A phenylalanine on a loop, right after a proline, was the most distinctive residue of this site on the bacterial transcription elongation factor GreA. The site also included an acidic stretch and a Thr-Pro-Gly-Gly loop, and the binder was a 125-residue nanobody. The structures and effects on binding described here all came from computational prediction, and none was measured at the bench.

Target sequence: MDSDEVSIGKTVTFVELPDGDEEEYTIVGSAEADPFSGKISNDSPIAQALIGKVKGDEVTITTPGGDMLVKIVRVEQA

Starting nanobody: QVQLQESGGGLVQAGGSLRLSCAASGRTLSNYPIGWFRQAPGKEREFVATIVAVVDSTYYTDSVKGRFTISRDNAKNTVYLQMNSLKPDDTAVYYCAASRRLLADFDDPESYNYWGQGTQVTVSS

Backbone model:
Amino acid sequence: MDSDEVSIGKTVTFVELPDGDEEEYTIVGSAEADPFSGKISNDSPIAQALIGKVKGDEVTITTPGGDMLVKIVRVEQA
Amino acid sequence: QVQLQESGGGLVQAGGSLRLSCAASGRTLSNYPIGWFRQAPGKEREFVATIVAVVDSTYYTDSVKGRFTISRDNAKNTVYLQMNSLKPDDTAVYYCAASRRLLADFDDPESYNYWGQGTQVTVSS
Repeated sequence: MDSDEVSIGKTVTFVELPDGDEEEYTIVGSAEADPFSGKISNDSPIAQALIGKVKGDEVTITTPGGDMLVKIVRVEQA
Repeated sequence: QVQLQESGGGLVQAGGSLRLSCAASGRTLSNYPIGWFRQAPGKEREFVATIVAVVDSTYYTDSVKGRFTISRDNAKNTVYLQMNSLKPDDTAVYYCAASRRLLADFDDPESYNYWGQGTQVTVSS
């Protein structure tokens, strides 16, 4: 399925504004998560903030390290 | 531009304690991994400890678990390494390092983009 929305089974690329690098993560179920290899759980703070959003959206991610503003640059089927 | 400045190194007797500080300047790194590596003479640089703030987790090499504690003060943009029960084998130059990726491979030096100049820790017997 070609989809604009971030969801489980998607690979999302985002950048922290204003000058972050692109980061790419695949959203997976908790049992498949391996965050340091780029597979984040759908219930993780990063994934929870991004689910339902589309390319071009600016999203605030709330993490234990604090809030960060990111822009979604790509959403692709994994 | 990010700069990292270590402080707190020195000479200490075995069994003693030191606290290293790593002050970051320039870009705010509160969500990015910051950690400590060390290099003894004639050895490769080795992982010591890292805090991965985005998942609120800390990681340690086995030889320092229970003795070293990494912590972070986001208001001061500073990371600390509390070193207790120091041993002569802990003698090394300690480097602070920071990554530009939220979920970097925390024990691989190649995952870190910014490095301090190092602070010497010498533990006498």

Numbering runs sequentially along each chain, with no antibody scheme applied. Every mutation was made in the nanobody, on whichever design was the current lead.

## Mutant 1: Val54Pro

Against the target, Val54Pro was predicted to perform far worse than the starting design. Val54, in CDR2, had rested against GreA's Ile46 and Thr63, whereas the mutant could not be placed reliably on the target. Proline restricts the backbone and removes an amide hydrogen, so it may have distorted the loop. The starting design remained the lead.

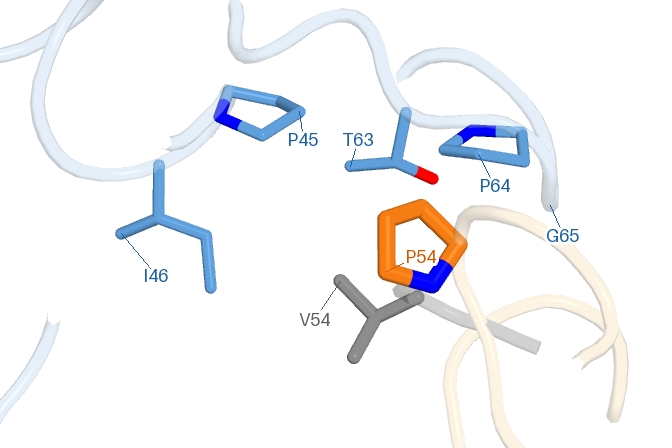
Val54Pro laid onto the earlier design's pose, with the old side chain gray, the new one orange, and target residues including Ile46 and Thr63 blue. Throughout, dashed lines are the polar contacts of just the one model drawn; the text follows the consensus of the predictions, so the two can differ.

## Mutant 2: Leu103Phe

The prediction placed Leu103Phe above the current lead. In CDR3, Leu103 had packed against the target's Tyr25, Pro35 and Phe36. Phenylalanine kept those partners and also reached the target's Ile46. A larger, flat ring plausibly suited this patch, since it can lie against both proline and aromatic side chains. The mutation was carried forward.

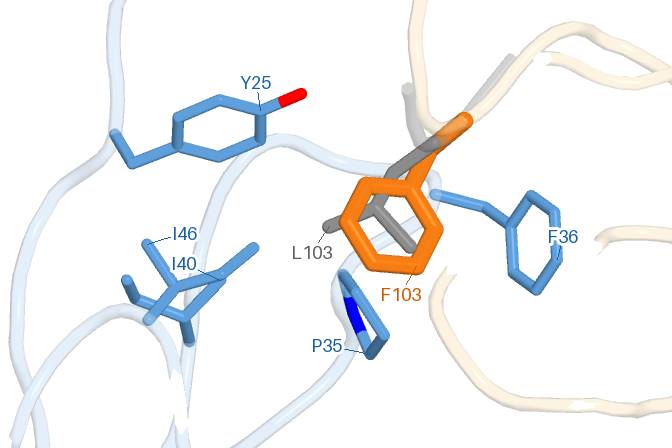
Leu103Phe beside target residues Tyr25, Pro35, Phe36, Ile40 and Ile46.

## Mutant 3: Ala104Pro

Following Ala104Pro, predicted binding was enhanced. This CDR3 position only grazed the target's Phe36, as either alanine or proline. The new contacts appeared at the binder's Arg101, which gained a hydrogen bond to the backbone of GreA's Glu22 and a salt bridge with its Glu23. The benefit was probably indirect, with proline holding CDR3 in a suitable shape. The current lead became Leu103Phe+Ala104Pro.

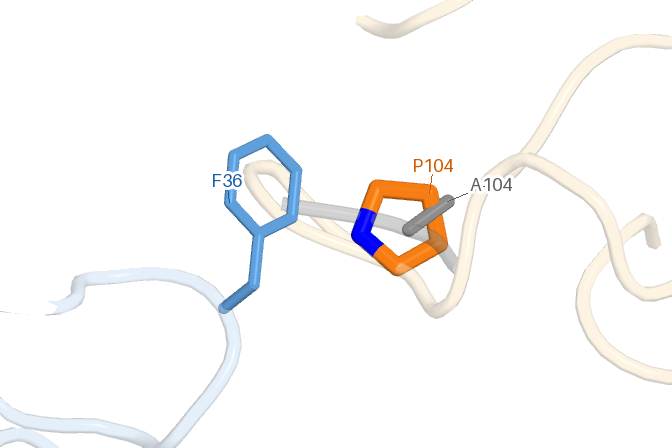
Ala104Pro next to the target's Phe36.

## Mutant 4: Tyr59Asp

Tyr59Asp was modelled as a far weaker binder than the current lead and was dropped. Both residues at this CDR2 position touched the target's Phe36, but a small carboxylate is probably a poor substitute for a ring against that nonpolar surface.

The surrounding contacts also shifted. The binder's Ser30, Val55 and Ser57 gained packing against GreA's Gly65, Pro35 and Phe36, respectively. Meanwhile, the binder's Ala53 and Arg72 lost hydrogen bonds to the target backbone at Gly65 and Pro64, and its Arg100 stopped leaning on GreA's Asp21.

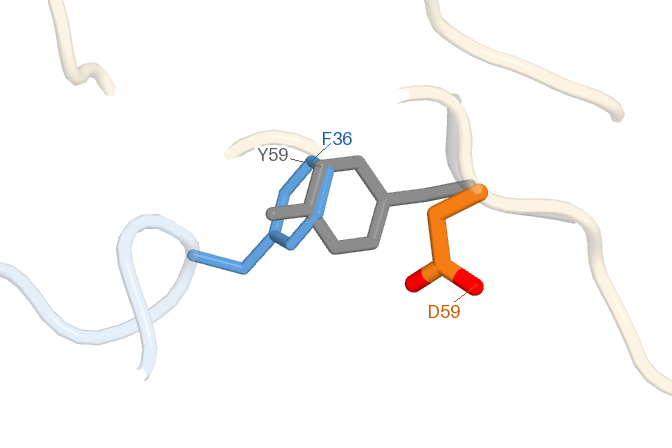
Tyr59Asp at the target's Phe36, with the old binder laid onto the new pose.

## Mutant 5: Phe103Leu

Swapped into the current lead, Phe103Leu severely impaired computed binding. This reversion restored leucine while leaving Pro104 in place. Leucine still met GreA's Tyr25, Pro35 and Phe36, the same partners phenylalanine had in this lead, where the Ile46 contact was no longer seen. However, the binder's Arg72 lost its bond to the target's Pro64, and Arg101 lost its hold on the target's Glu22 and Glu23. The ring's advantage may therefore have lain in how it filled the patch and seated the nanobody. Phe103 stayed.

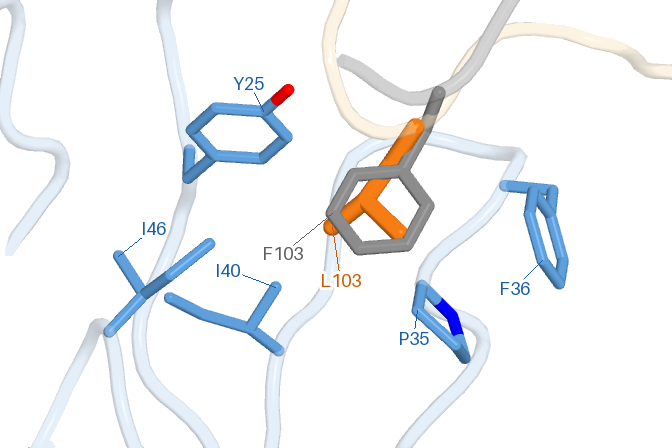
Phe103Leu among target residues Tyr25, Pro35, Phe36, Ile40 and Ile46.

## Mutant 6: Val54Glu

Val54Glu performed far worse than the current lead in the prediction. Valine had packed against the target's Thr63, while glutamate lay against its Pro45 and Ile46. The hydrogen bonds from the binder's Ala53 and Arg72 to GreA's Gly65 and Pro64 also disappeared. Placing a charge against nonpolar residues was likely costly, and the longer side chain may have displaced CDR2. Valine was kept.

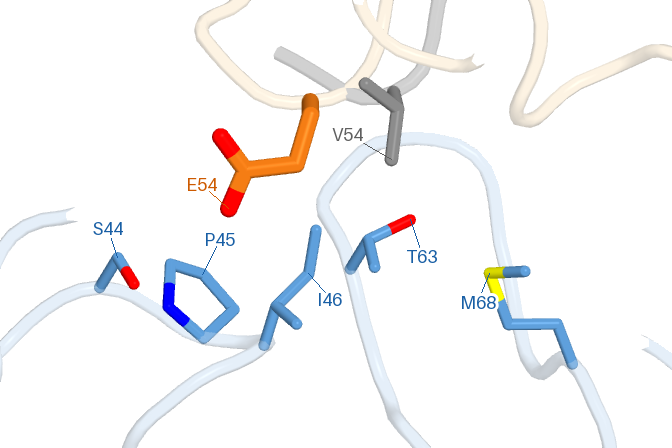
Val54Glu with target residues Ser44, Pro45, Ile46, Thr63 and Met68.

## Mutant 7: Phe106Glu

Modelling put Phe106Glu far below the current lead. Phe106 of CDR3 had packed against the target's Phe36, which glutamate hardly reached. The binder's Arg101 also let go of GreA's Glu22 and Glu23, and a new hydrogen bond from the binder's Asn31 to the target's Asp67 backbone did not compensate. As at position 59, trading a ring for an acid seemed to deprive Phe36 of nonpolar cover. The mutant was discarded.

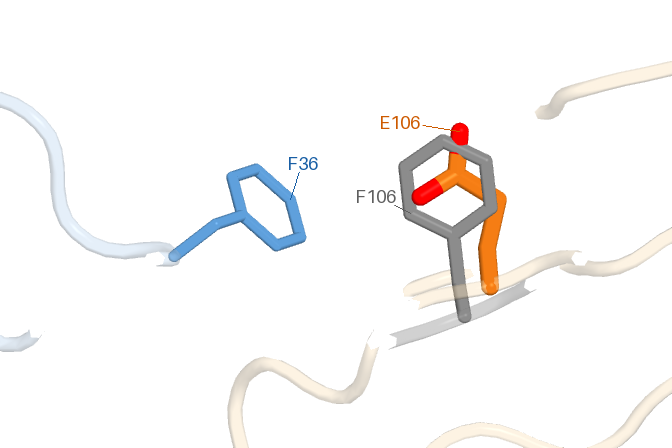
Phe106Glu beside the target's Phe36.

## Mutant 8: Ser30Glu

After Ser30Glu, predicted binding was reduced. Ser30, in CDR1, had hydrogen bonded to the backbone of the target's Gly65. Glutamate merely brushed Gly65, Gly66 and Asp67 in that loop, and the binder's Arg101 lost its salt bridge with GreA's Glu23. A short hydroxyl side chain can donate a hydrogen bond to a backbone carbonyl and a carboxylate cannot, which may explain the preference. Serine stayed.

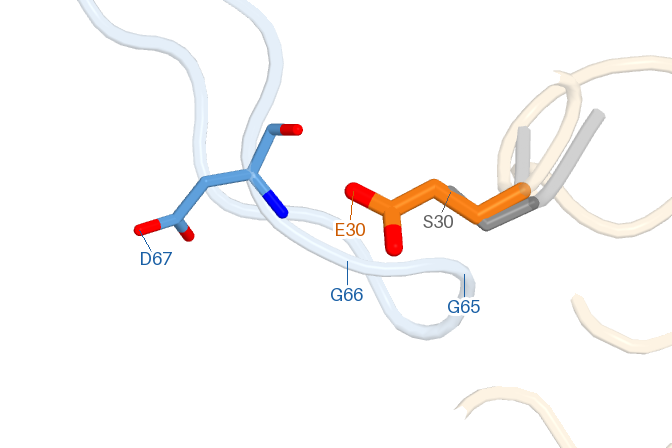
Ser30Glu near target residues Gly65, Gly66 and Asp67.

## Mutant 9: Arg27Asn

Arg27Asn was predicted to be a much weaker binder than the current lead. Arg27 of CDR1 had formed salt bridges with the target's Glu16 and Asp19, whereas asparagine made only glancing contact with Asp19. The binder's Arg101 also lost its links to GreA's Glu22 and Glu23. Asparagine apparently lacked the reach and charge for this acidic stretch, and arginine was retained.

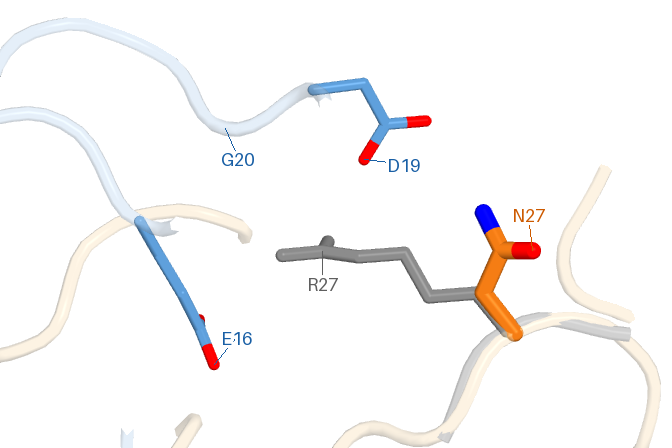
Arg27Asn facing target residues Glu16, Asp19 and Gly20.

## Mutant 10: Tyr32Trp

Introduced into the current lead, Tyr32Trp sharply impaired modelled binding. Tyr32, in CDR1, had both packed against and hydrogen bonded to the target's Glu16, which tryptophan scarcely touched. The binder's neighbouring Asn31 exchanged packing against GreA's Gly65 for a hydrogen bond to the Asp67 backbone, and the binder's Arg101 contacts were lost. The bulkier indole probably could not put its donor where the tyrosine hydroxyl had been. The lead was unchanged.

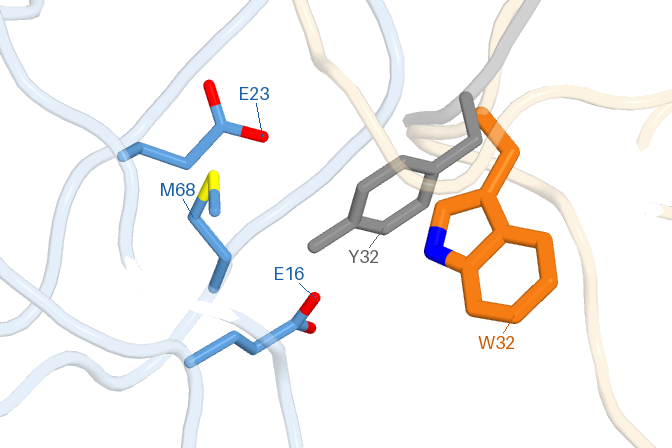
Tyr32Trp with target residues Glu16, Glu23 and Met68.

## Mutant 11: Val55Pro

Against GreA, Val55Pro was computed to perform far worse than the current lead. Val55 of CDR2 had only skimmed the target's Pro64, yet the mutant gave no trustworthy bound arrangement. So light a contact did not explain the loss, and a backbone shape incompatible with proline seemed the likelier cause. The mutation was dropped.

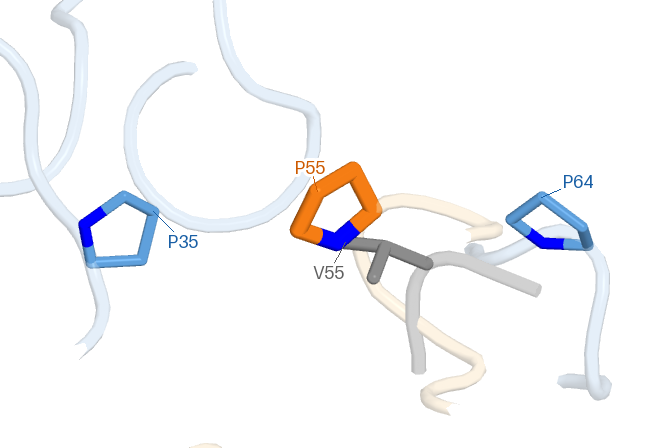
Val55Pro with the target's Pro35 and Pro64.

## Mutant 12: Arg101Thr

The prediction placed Arg101Thr about level with the current lead. Threonine gave up this CDR3 arginine's hydrogen bond to the target's Glu22 backbone and its salt bridge with Glu23, keeping just a faint touch on the latter. The binder's Arg100 also lost its packing against GreA's Asp21.

The Arg101 contacts thus appeared to add little net benefit, perhaps because water competes well for such groups. Their gain or loss in other mutants may have signalled a shift in the interface without causing the outcome. The lead kept arginine.

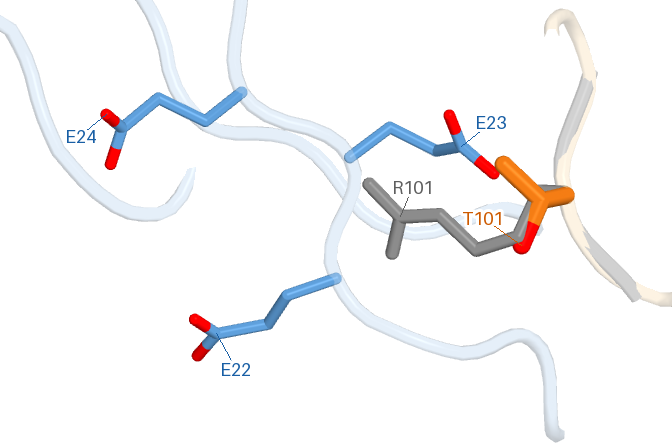
Arg101Thr alongside target residues Glu22, Glu23 and Glu24.

## Mutant 13: Tyr32Lys

Following Tyr32Lys, computed binding was greatly reduced. Lysine formed a salt bridge with the target's Glu16 in place of tyrosine's hydrogen bond and packing. The binder's Asn31 no longer rested on GreA's Gly65, and its Arg101 contacts went too. A complementary charge apparently could not replace the ring, which may also have supported CDR1. Tyrosine stayed.

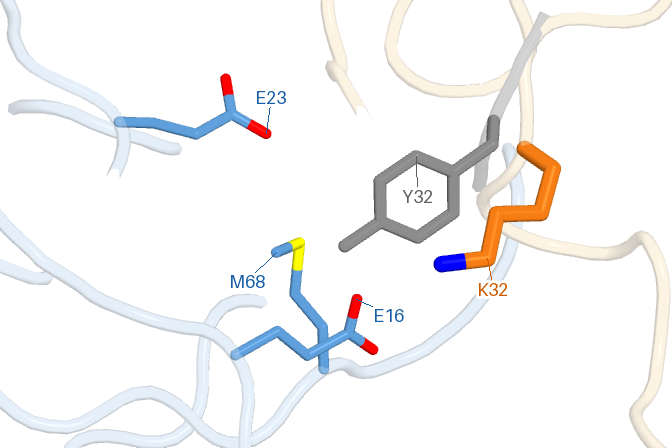
Tyr32Lys near the target's Glu16, Glu23 and Met68.

## Mutant 14: Tyr32Ile

Tyr32Ile was modelled as a far weaker binder than the current lead. Isoleucine made no lasting contact with Glu16 or any other target residue, and the salt bridge from the binder's Arg101 to GreA's Glu23 was lost. Hydrophobicity alone seemed insufficient in a shorter, branched side chain with no hydroxyl. The mutant was set aside.

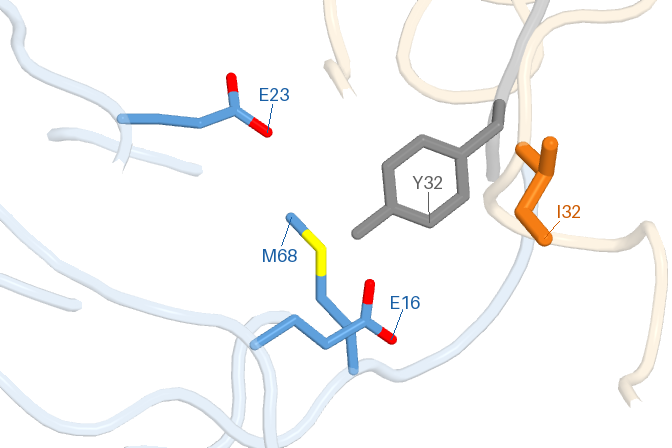
Tyr32Ile shown with target residues Glu16, Glu23 and Met68.

## Mutant 15: Val54Tyr

Placed in the current lead, Val54Tyr badly impaired predicted binding. Valine had sat against the target's Thr63, but the tyrosine mutant had no dependable pose from which to read contacts. Crowding was a plausible cause. Together with proline and glutamate, this suggested a position suited to a compact nonpolar residue with an ordinary backbone. Valine remained.

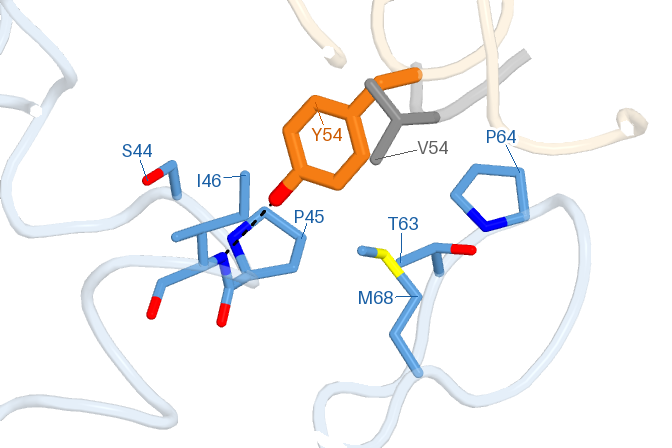
Val54Tyr amid target residues including Pro45, Ile46, Thr63 and Pro64.

## Mutant 16: Arg27Ser

Arg27Ser was predicted to perform worse than the current lead and was not kept. Serine had no stable target contact to replace the salt bridges with GreA's Glu16 and Asp19, and the binder's Arg101 contacts vanished as well. This again pointed to a preference for a long, positive side chain. The contacts did not explain why serine cost less than asparagine.

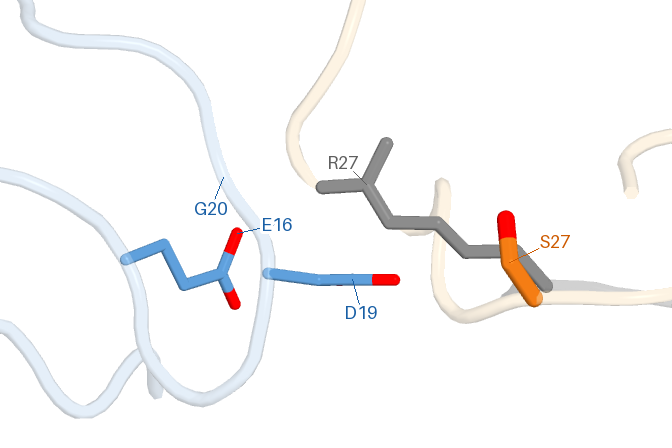
Arg27Ser opposite the target's Glu16, Asp19 and Gly20.

## Mutant 17: Pro104Val

Modelling put Pro104Val below the current lead. Valine, like proline, only brushed the target's Phe36. Nearby, the binder's Arg100 lost its packing against GreA's Asp21, and Arg101 lost its salt bridge with the target's Glu23. Proline had now outperformed both alanine and valine with equally little direct contact, consistent with a role in shaping CDR3. It was retained.

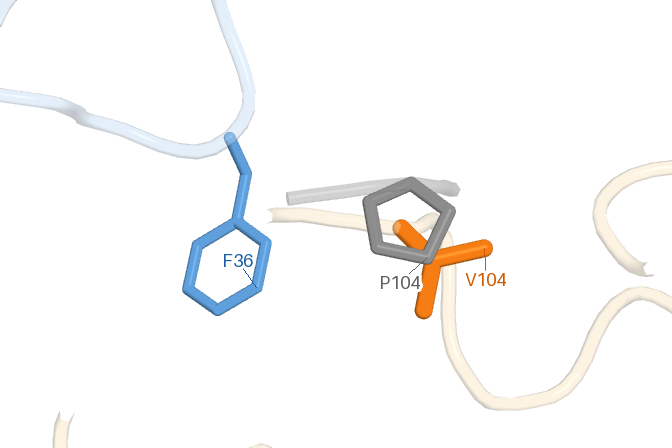
Pro104Val next to the target's Phe36.

## Mutant 18: Tyr32Arg

With Tyr32Arg, predicted binding fell steeply. Arginine replaced tyrosine's hydrogen bond and packing with salt bridges to the target's Glu16 and Glu23. However, the binder's Ser30 and Asn31 lost contacts with GreA's Gly65, and its framework Arg72 lost the bond to the target's Pro64 backbone. As with lysine, the new charge pairing seemed to come at the expense of fit against the glycine loop. Tyrosine was kept.

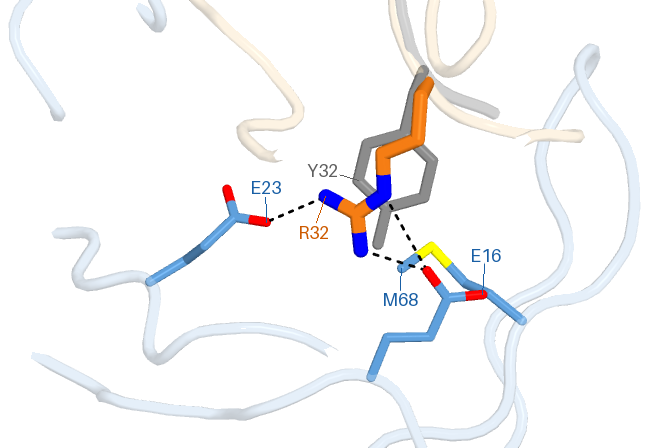
Tyr32Arg beside target residues Glu16, Glu23 and Met68.

## The resulting design and the target's preferences

The best design was Leu103Phe+Ala104Pro. It was predicted to bind far better than the starting nanobody, although confidence in its modelled interface was only moderate.

Final sequence: QVQLQESGGGLVQAGGSLRLSCAASGRTLSNYPIGWFRQAPGKEREFVATIVAVVDSTYYTDSVKGRFTISRDNAKNTVYLQMNSLKPDDTAVYYCAASRRLFPDFDDPESYNYWGQGTQVTVSS

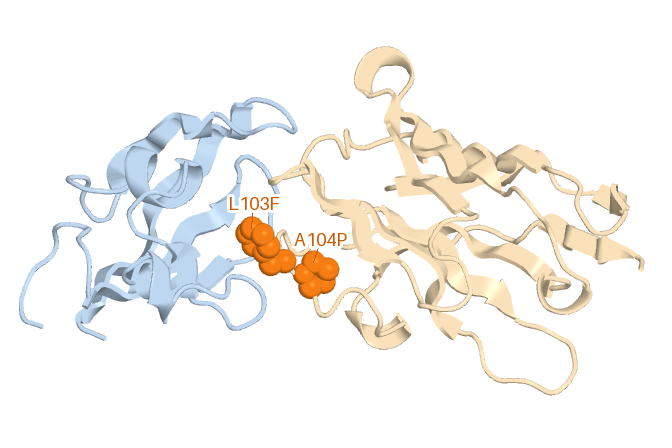
The whole final complex, with GreA pale blue, the nanobody pale orange, and the side chains of Leu103Phe+Ala104Pro as orange spheres.

Around GreA's Phe36, the predictions favored aromatic binder residues: Tyr59, Phe106 and Phe103, the last also covering the target's Tyr25 and Pro35. Proline was preferred at binder position 104, probably for loop shape. The binder's Val52 and Leu102 added nonpolar packing but were never varied.

At the acidic stretch, they favored the binder's long, positive Arg27 and the ring and hydroxyl of its Tyr32, while position 101 tolerated threonine. Along the target loop from Thr63 to Gly66, they favored small binder residues, with Ser30 bonding to the backbone and Val54 supplying compact packing.

The binder changes to avoid, according to the predictions, were acids at 30, 54, 59 or 106, proline at 54 or 55, a bulky ring at 54, short neutral residues at 27 and a return to leucine at 103. Every replacement tried for Tyr32 was also disfavored, even those that formed new salt bridges.